# Shaping an antibody against a DUF3572 protein

The target is a DUF3572 domain-containing protein from Rhodospirillum rubrum, and the binder is an antibody Fv.

Target sequence: MAPRSSLTPPDAAQALALRALTEIAGDDDLLGRFLVQTGCGPDALRRRITDPAFLGAVLDFILESDATVTRIALALDVPPGRLATARSLLPGATPEGSP

Starting design: VH: EVKLEESGGGLVQPGGSMKLSCAASGFDISFFKMDWVRQSPEKGLEWVAEINIQAHGYAIHYAESVKGRFTVSRDDSKSSVYLQMNSLRAEDTGIYYCSGVMLQYWGQGTLVTVSA VL: QVVLTQSPGIMSASPGEKVTITCSASSSVNSMYWFQQKPGTSPKLWIYSTSNLASGVPARFRGSGSGTSYSLTISRMEAEDAATYYCQQNTNNIRTFGGGTKLEIK

Predicted starting complex, target first:
């Protein structure tokens, strides 16, 4: 349990990316495309869902398509721009935005 | 290591009821859709039902052949999925598998025989 | 409601032969999945998202297709490839399987 009342920006980015992943995981077609793009097979997925670099890849997948950004942002009830902001705070982002 | 273990199968008369259980270990099922799939010599593999995760409102879908008679449910805190089967018919006879993660993981199955 | 028709229902192949199993959908689907099953065992995910091999699947297997027409190909049949293969789709949250193709070794 996290007794602190707020998350640091990187922690909030991880939480948002995990929520995005659970949205993808409930749709086999979307999940399949994500797995193909990232090279992560279905058997490896269960071990990687807490890895911040993997969560960055989740957001990369989403951000490549305006339709996917719109769909995921709506499902998560967040502004679409928040997904791009969260990406910049996770490993593997462009150097200017990476922690 | 992932393990899905189905239980609760057996012999039942037409019109009867039966509840199947699936216990999962080695992964957190709360992140993944879970499915029931059955198999018989006559029909091969036949998908029965899916139950989605909390992020998708635990949405449920059924094969038309079982809609109205079967109810799928999940208890993520117990790593378990259930299939309540009512008004059973001879055509429901088969091995019932629990499956998850794009049907990557399968249990060994539990046999349901519906016969007079 | 998508009906998957597999062809052939049963076939035999000699070691080293190229094998092709087809799966035809009654309406367009986004991708196809393939499962291998040997007697007395549970099905195994073999190919996911049309063309991607599941973990441990030999490189001689290939999946392809789009729309309503999909196939599984084995470039050179091996004795261990004898099994029943099922195609499966999940469009509109309803999964359907093909009827299976029993592949036997000559």
């Amino acid at each position: 349990m996290a007794p602190r009342s707020s998350l640091t920006p990187p922690d909030a980015a991880q939480a948002l990316a995990l929520r995005a992943l659970t949205e993808i995981a409930g749709d086999d077609d979307l999940l399949g495309r994500f797995l193909v793009q990232t090279g992560c097979g279905p058997d490896a997925l269960r071990r990687r869902i807490t890895d911040p670099a993997f969560l960055g890849a989740v957001l990369d997948f989403i951000l490549e398509s305006d339709a996917t950004v719109t769909r995921i942002a709506l499902a998560l009830d967040v502004p679409p721009g928040r997904l791009a902001t969260a990406r910049s705070l996770l490993p593997g982002a462009t150097p200017e935005g990476s922690p | 290591e992932v393990k899905l273990e189905e239980s609760g199968g057996g012999l039942v008369q037409p019109g009867g009821s039966m509840k199947l259980s699936c216990a999962a270990s080695g992964f957190d099922i709360s992140f993944f859709k879970m499915d029931w799939v059955r198999q018989s010599p006559e029909k091969g593999l036949e998908w029965v039902a899916e139950i989605n995760i909390q992020a998708h409102g635990y949405a449920i879908h059924y094969a038309e052949s079982v809609k109205g008679r079967f109810t799928v449910s999940r208890d993520d805190s117990k790593s378990s999925v259930y299939l309540q089967m009512n008004s059973l018919r001879a055509e429901d006879t088969g091995i019932y598998y629990c499956s998850g993660v794009m049907l990557q993981y399968w249990g060994q199955g539990t046999l349901v025989t519906v016969s007079a | 409601q998508v009906v998957l028709t597999q062809s052939p229902g049963i076939m035999s192949a000699s070691p080293g032969e190229k094998v092709t199993i087809t799966c035809s959908a009654s309406s367009s689907v986004n991708s196809m999945y393939w499962f291998q099953q040997k007697p007395g065992t549970s099905p195994k995910l073999w190919i996911y998202s049309t063309s991607n091999l599941a973990s441990g699947v030999p490189a001689r297997f290939r999946g392809s297709g789009s729309g309503t027409s999909y196939s599984l190909t084995i470039s050179r049949m091996e004795a261990e490839d004898a099994a029943t293969y099922y195609c499966q789709q999940n469009t509109n949250n309803i999964r359907t399987f093909g009827g299976g193709t029993k592949l036997e070794i000559k």

Binder residues carry H: for the heavy chain or L: for the light, numbered sequentially along each; target residues have no prefix. All structures and outcomes here are computed, with designs judged at their predicted interface rather than measured.

The starting design sits against a helical surface. H:F31, H:F32 and H:M102 cover hydrophobic residues including L31, L35, L45 and I49, while CDR-H2 lies along T22, E23 and G26. H:K33 and L:R95 form salt bridges with D28, and H:Y105 hydrogen-bonds to D43 and R46.

## Step 1

What does I to H at position H:53, in CDR-H2, do?

Prediction: It ranks about the same, so the starting design stays. Histidine keeps isoleucine's contact with T22 and adds a hydrogen bond to its backbone. H:H56 loses its own bond to that backbone, which may offset the gain.

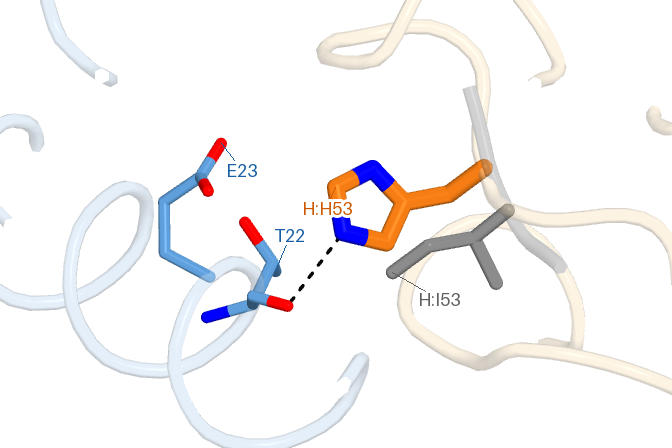
I to H at position H:53 near T22 and E23, with the old side chain gray, the new one orange and target residues blue. Throughout, dashed lines are the polar contacts of just the one model drawn; the text goes by what most predictions agree on, which may be fewer bonds.

## Step 2

How does M to I at position H:102 fare together with N to G at position L:93?

Prediction: The pair is predicted to bind better and becomes the best design so far. In CDR-H3, methionine touched L31 and L35; the shorter, branched isoleucine meets D28 and L31. The binder repositions, bringing H:F27 to P42, H:F31 to L45 and H:D28 into a salt bridge with R46. Position L:93 has no lasting contact either way, but glycine could alter its loop, so neither substitution earns sole credit.

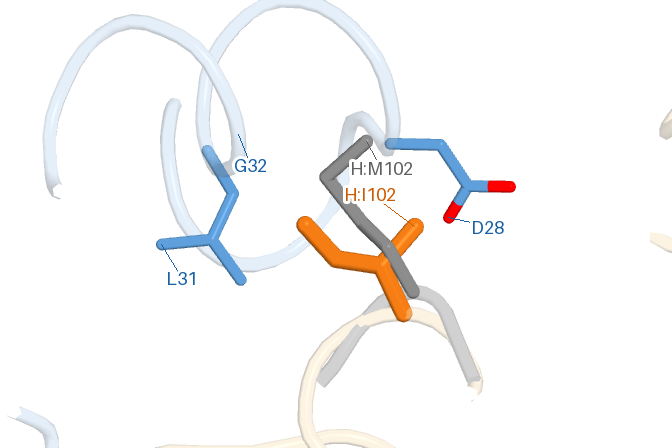
M to I at position H:102 near D28, L31 and G32, with the old binder laid onto the new pose.

## Step 3

What follows from Y to Q at position L:33 and Y to E at position L:48?

Prediction: This ranks far worse. L:Y33, in CDR-L1, hydrogen-bonded to D29 and the backbone of D28 and D29; glutamine holds none of these. The framework residue L:Y48 lay against G32, R33 and V36, whereas glutamate only grazes V36. L:S31 and L:S49 also release D29, suggesting that the light chain's hold has loosened broadly.

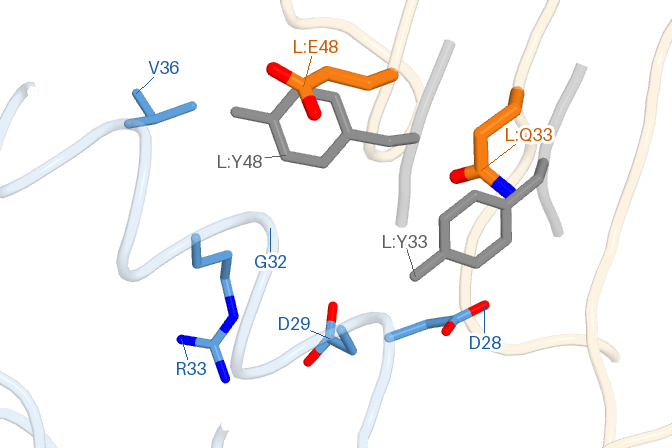
Y to Q at position L:33 and Y to E at position L:48, near D28, D29, G32, R33 and V36.

## Step 4

And Y to M at position H:105 with Y to T at position L:48?

Prediction: Binding is predicted to be worse. Methionine scarcely reaches P42, where the CDR-H3 tyrosine rested, and threonine gives up G32, R33 and V36. L:S49 loses its bond to D29. Flat rings suit proline and glycine surfaces, so either loss could matter.

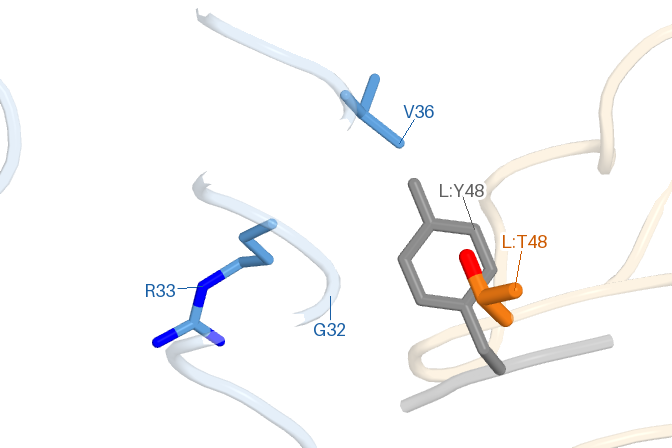
Y to T at position L:48, near G32, R33 and V36.

## Step 5

Does N to S at position H:52, in CDR-H2, matter?

Prediction: It ranks better and is carried forward. Neither side chain holds a steady target contact in this pose, but H:H56 gains a hydrogen bond to E23. The smaller serine may help the loop settle, though the contacts do not establish this.

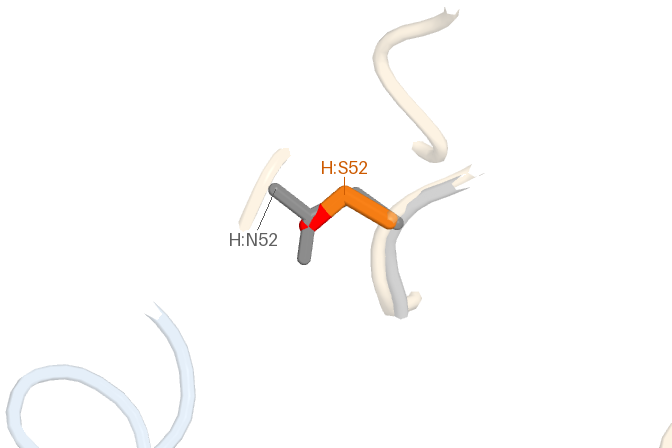
N to S at position H:52, with no target residue close enough to draw.

## Step 6

What about Y to V at position L:33 and Y to S at position L:48?

Prediction: The design ranks worse. Valine's side chain cannot make tyrosine's hydrogen bonds around D28 and D29, and serine no longer covers G32 and V36. Both replacements are probably too short.

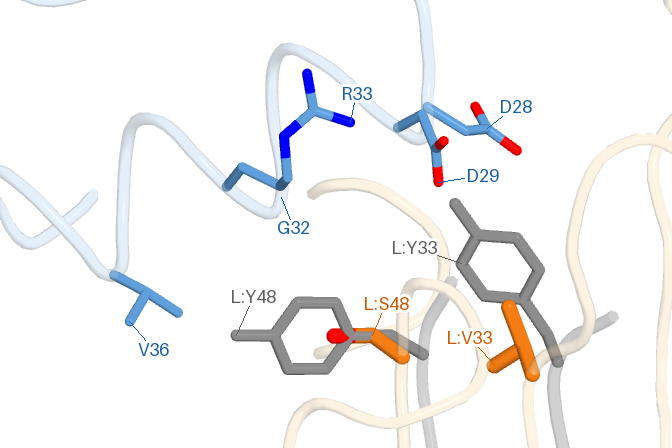
Y to V at position L:33 and Y to S at position L:48, near D28, D29, G32 and V36.

## Step 7

How do F to Y at position H:27 and S to T at position L:31 combine?

Prediction: Together they are predicted to bind far worse. The CDR-H1 ring still meets P42, but threonine in CDR-L1 loses serine's hydrogen bond to D29. L:Y48 leaves G32, and H:E50 comes close to the like-charged D28. Threonine's extra methyl may disturb the fit, although the added hydroxyl at H:27 could also contribute.

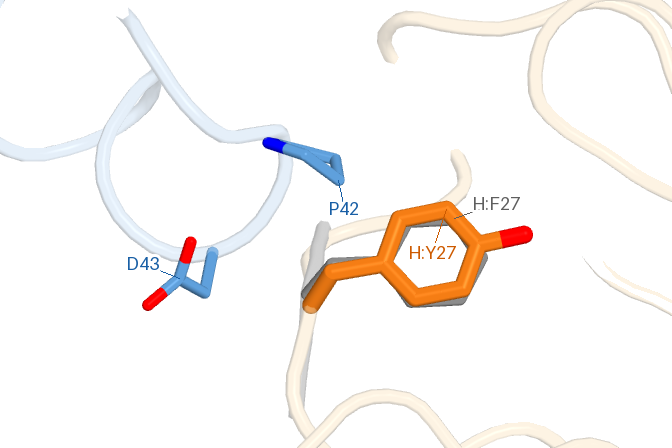
F to Y at position H:27, near P42 and D43.

## Step 8

What happens with D to Q at position H:28, in CDR-H1?

Prediction: It ranks worse. Both side chains touch R46, but glutamine is neutral. Losing a negative charge beside arginine is a plausible cause, even though the best design so far shows no salt bridge there.

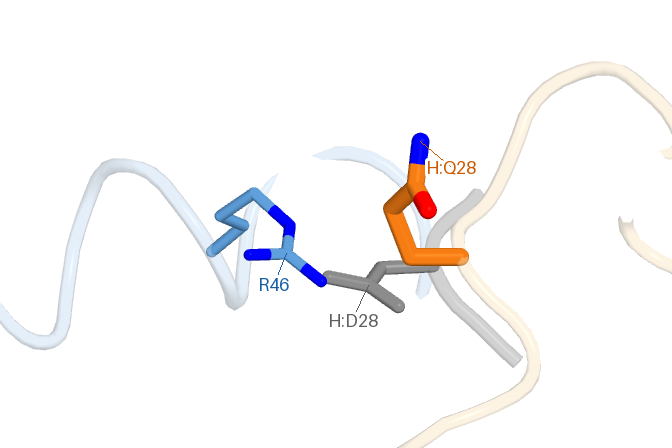
D to Q at position H:28, beside R46.

## Step 9

Where does G to E at position H:26, also in CDR-H1, lead?

Prediction: The result ranks far worse. Glycine only skimmed D43, and glutamate only skims R46, yet the whole binder moves. H:F27 trades P42 for R46, and H:F31 leaves L45 and R46 for L18. The loop may depend on a backbone shape that glycine adopts most easily.

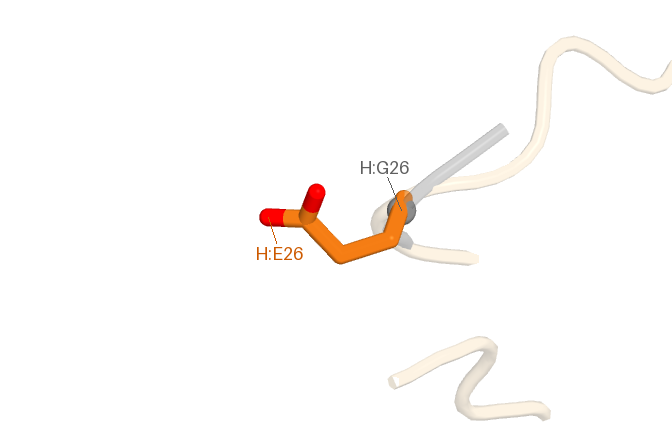
G to E at position H:26, with the old binder laid onto the new pose and no target residue close enough to draw.

## Step 10

What comes of I to Y at position H:102?

Prediction: The ranking is essentially unchanged, and isoleucine stays. Tyrosine keeps D28 and L31 and also reaches G32, while L:Y48 loses V36. There seems to be room for a ring, without net benefit.

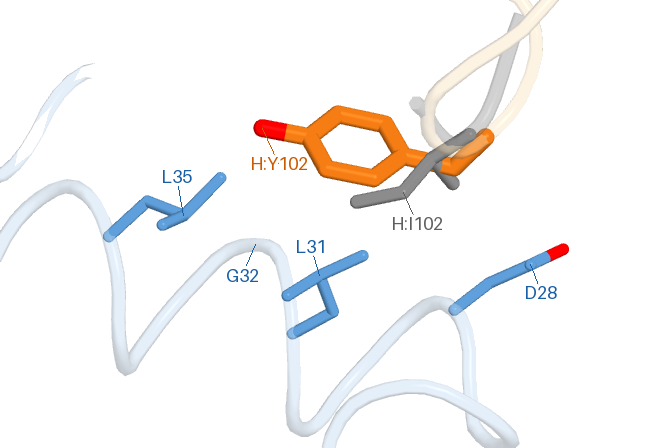
I to Y at position H:102, near D28, L31, G32 and L35.

## Step 11

How about G to S at position H:26?

Prediction: This is predicted to bind worse. Serine brushes D43 as glycine did, and H:F27 gains contact with D43, so lost contacts do not explain it. Since a small neutral residue and a larger charged one both fall behind, a backbone preference for glycine is a reasonable inference.

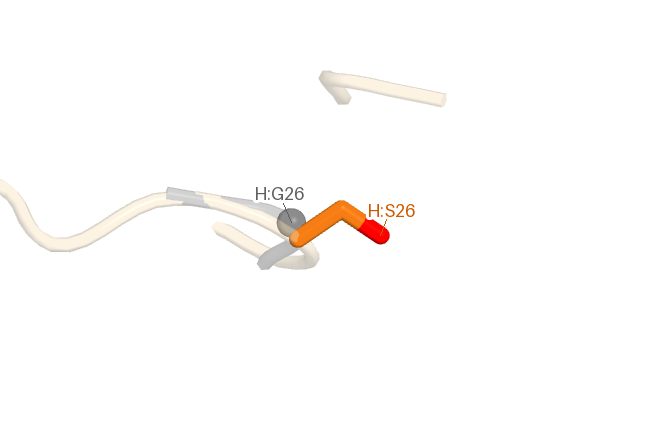
G to S at position H:26, with no target residue close enough to draw.

## Step 12

What is the effect of F to W at position H:31, in CDR-H1?

Prediction: The two rank about level, so phenylalanine remains. Tryptophan keeps L45 and I49, gives up R46 and spreads onto L18, L21 and T22. This hydrophobic patch accommodates either ring, but wider coverage brings no clear advantage.

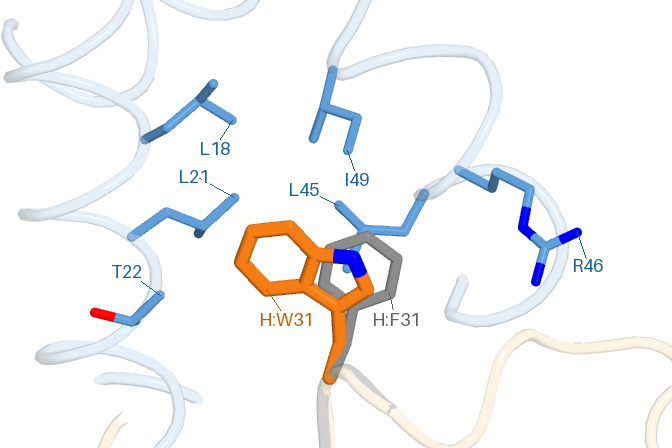
F to W at position H:31, among L18, L21, T22, L45, R46 and I49.

## Step 13

What if F to W at position H:27 accompanies Y to R at position L:33?

Prediction: The pair ranks about the same and is not kept. Tryptophan extends from P42 to D43. Arginine, long and positive, retains the bond to D28's backbone but not those to D29, and H:K33 loses its salt bridge with D28. Gains and losses may cancel.

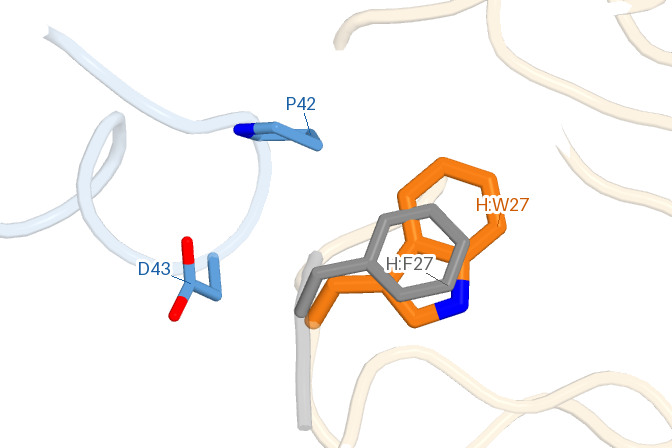
F to W at position H:27, near P42 and D43.

## Step 14

How does I to M at position H:53 compare?

Prediction: Predicted binding is about the same, and isoleucine is retained. Methionine touches A25 in place of T22. With histidine also making little difference earlier, this position appears tolerant.

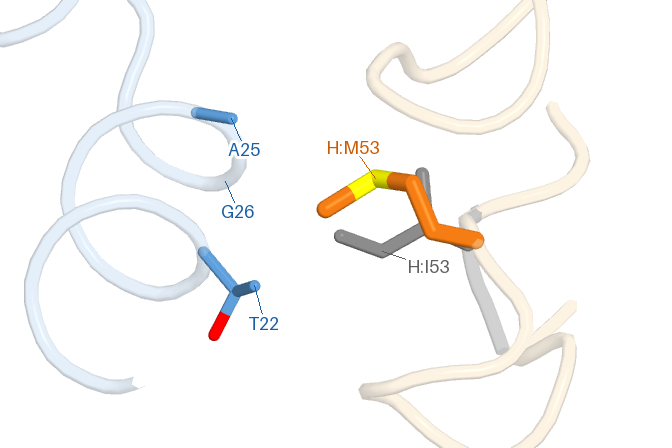
I to M at position H:53, near T22, A25 and G26.

## Step 15

What results from F to L at position H:32 with S to Y at position L:31?

Prediction: The design ranks far worse, and its placement on the target is too uncertain to assign contacts. Previously, H:F32 in CDR-H1 nestled against L31, P42 and L45, while L:S31 hydrogen-bonded to D29. Leucine may underfill the first site, or tyrosine may crowd the second.

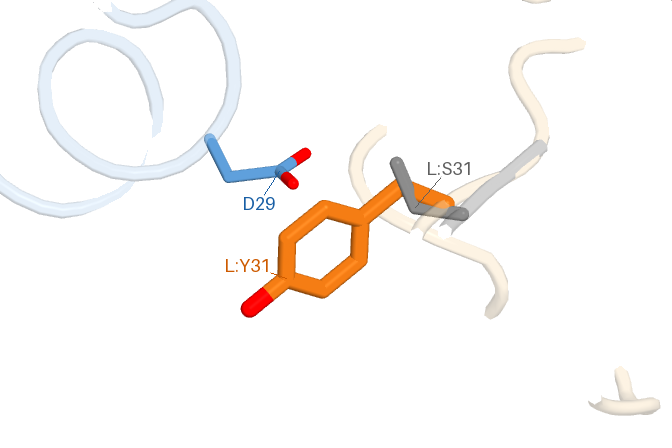
S to Y at position L:31 near D29, with the variant laid onto the earlier design's pose.

## Step 16

What does H to K at position H:56, in CDR-H2, bring?

Prediction: Lysine is predicted to bind worse. Histidine both hydrogen-bonded to E23 and rested against it; lysine forms a salt bridge instead. A flexible, probably solvent-exposed charge pair may be worth less than the ring's close fit.

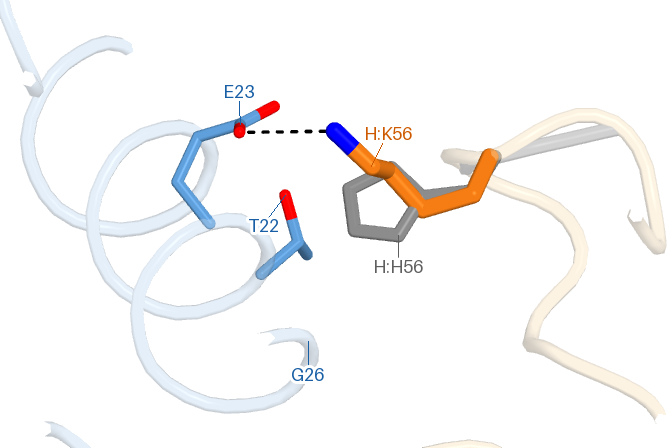
H to K at position H:56, near T22, E23 and G26.

## Step 17

How do V to A at position H:101 and Y to S at position L:48 fare?

Prediction: They rank worse. Alanine in CDR-H3 still touches P42, as valine did, but serine abandons G32 and V36. H:F27 slips from P42 to D43, H:H56 loses its bond to E23, and H:E50 approaches D28. Removing bulk from both chains may unsettle the interface.

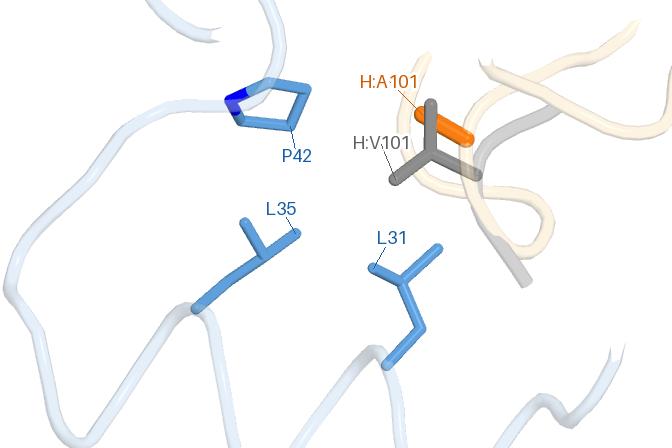
V to A at position H:101, near L31, L35 and P42.

## What this target wants

The overall best design comes from step 5. It carries M to I at position H:102, N to G at position L:93 and N to S at position H:52. It ranks far better than the start, with a confidently predicted interface.

Final design: VH: EVKLEESGGGLVQPGGSMKLSCAASGFDISFFKMDWVRQSPEKGLEWVAEISIQAHGYAIHYAESVKGRFTVSRDDSKSSVYLQMNSLRAEDTGIYYCSGVILQYWGQGTLVTVSA VL: QVVLTQSPGIMSASPGEKVTITCSASSSVNSMYWFQQKPGTSPKLWIYSTSNLASGVPARFRGSGSGTSYSLTISRMEAEDAATYYCQQNTNGIRTFGGGTKLEIK

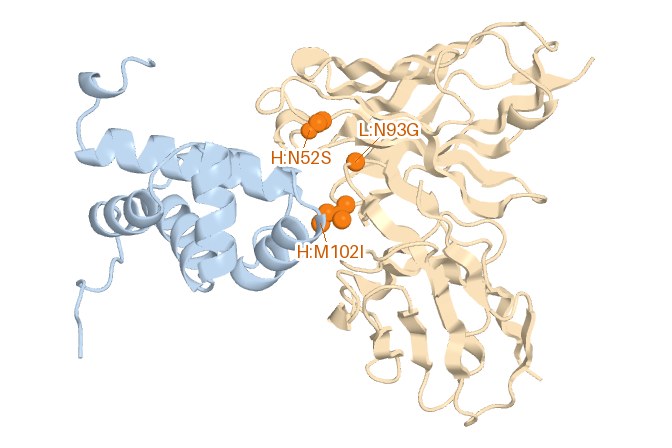
The final complex, with the target pale blue, the binder pale orange and side chains that differ from the start as orange spheres.

The predictions favor hydrophobic cover over L31, P42, L45 and I49, supplied by rings at H:27, H:31, H:32 and H:105 alongside H:V101 and H:I102. Larger rings at H:31 and H:102 are tolerated without gain, and H:53 accepts varied side chains.

Around the acidic D28 and D29, they favor positive charges and hydrogen-bond donors: H:K33, L:R95 and L:N90 for D28, and L:S31, L:Y33 and L:S49 for D29. L:Y48 covers G32 and V36. Every design replacing L:Y48 or L:S31 ranks lower, though always with another substitution present.

Single substitutions give the clearest guidance: glycine at H:26, aspartate at H:28 beside R46, serine at H:52 and histidine at H:56 against E23. The predictions argue against adding a side chain at H:26, neutralizing H:28, or trading the H:56 ring for lysine just to gain a salt bridge.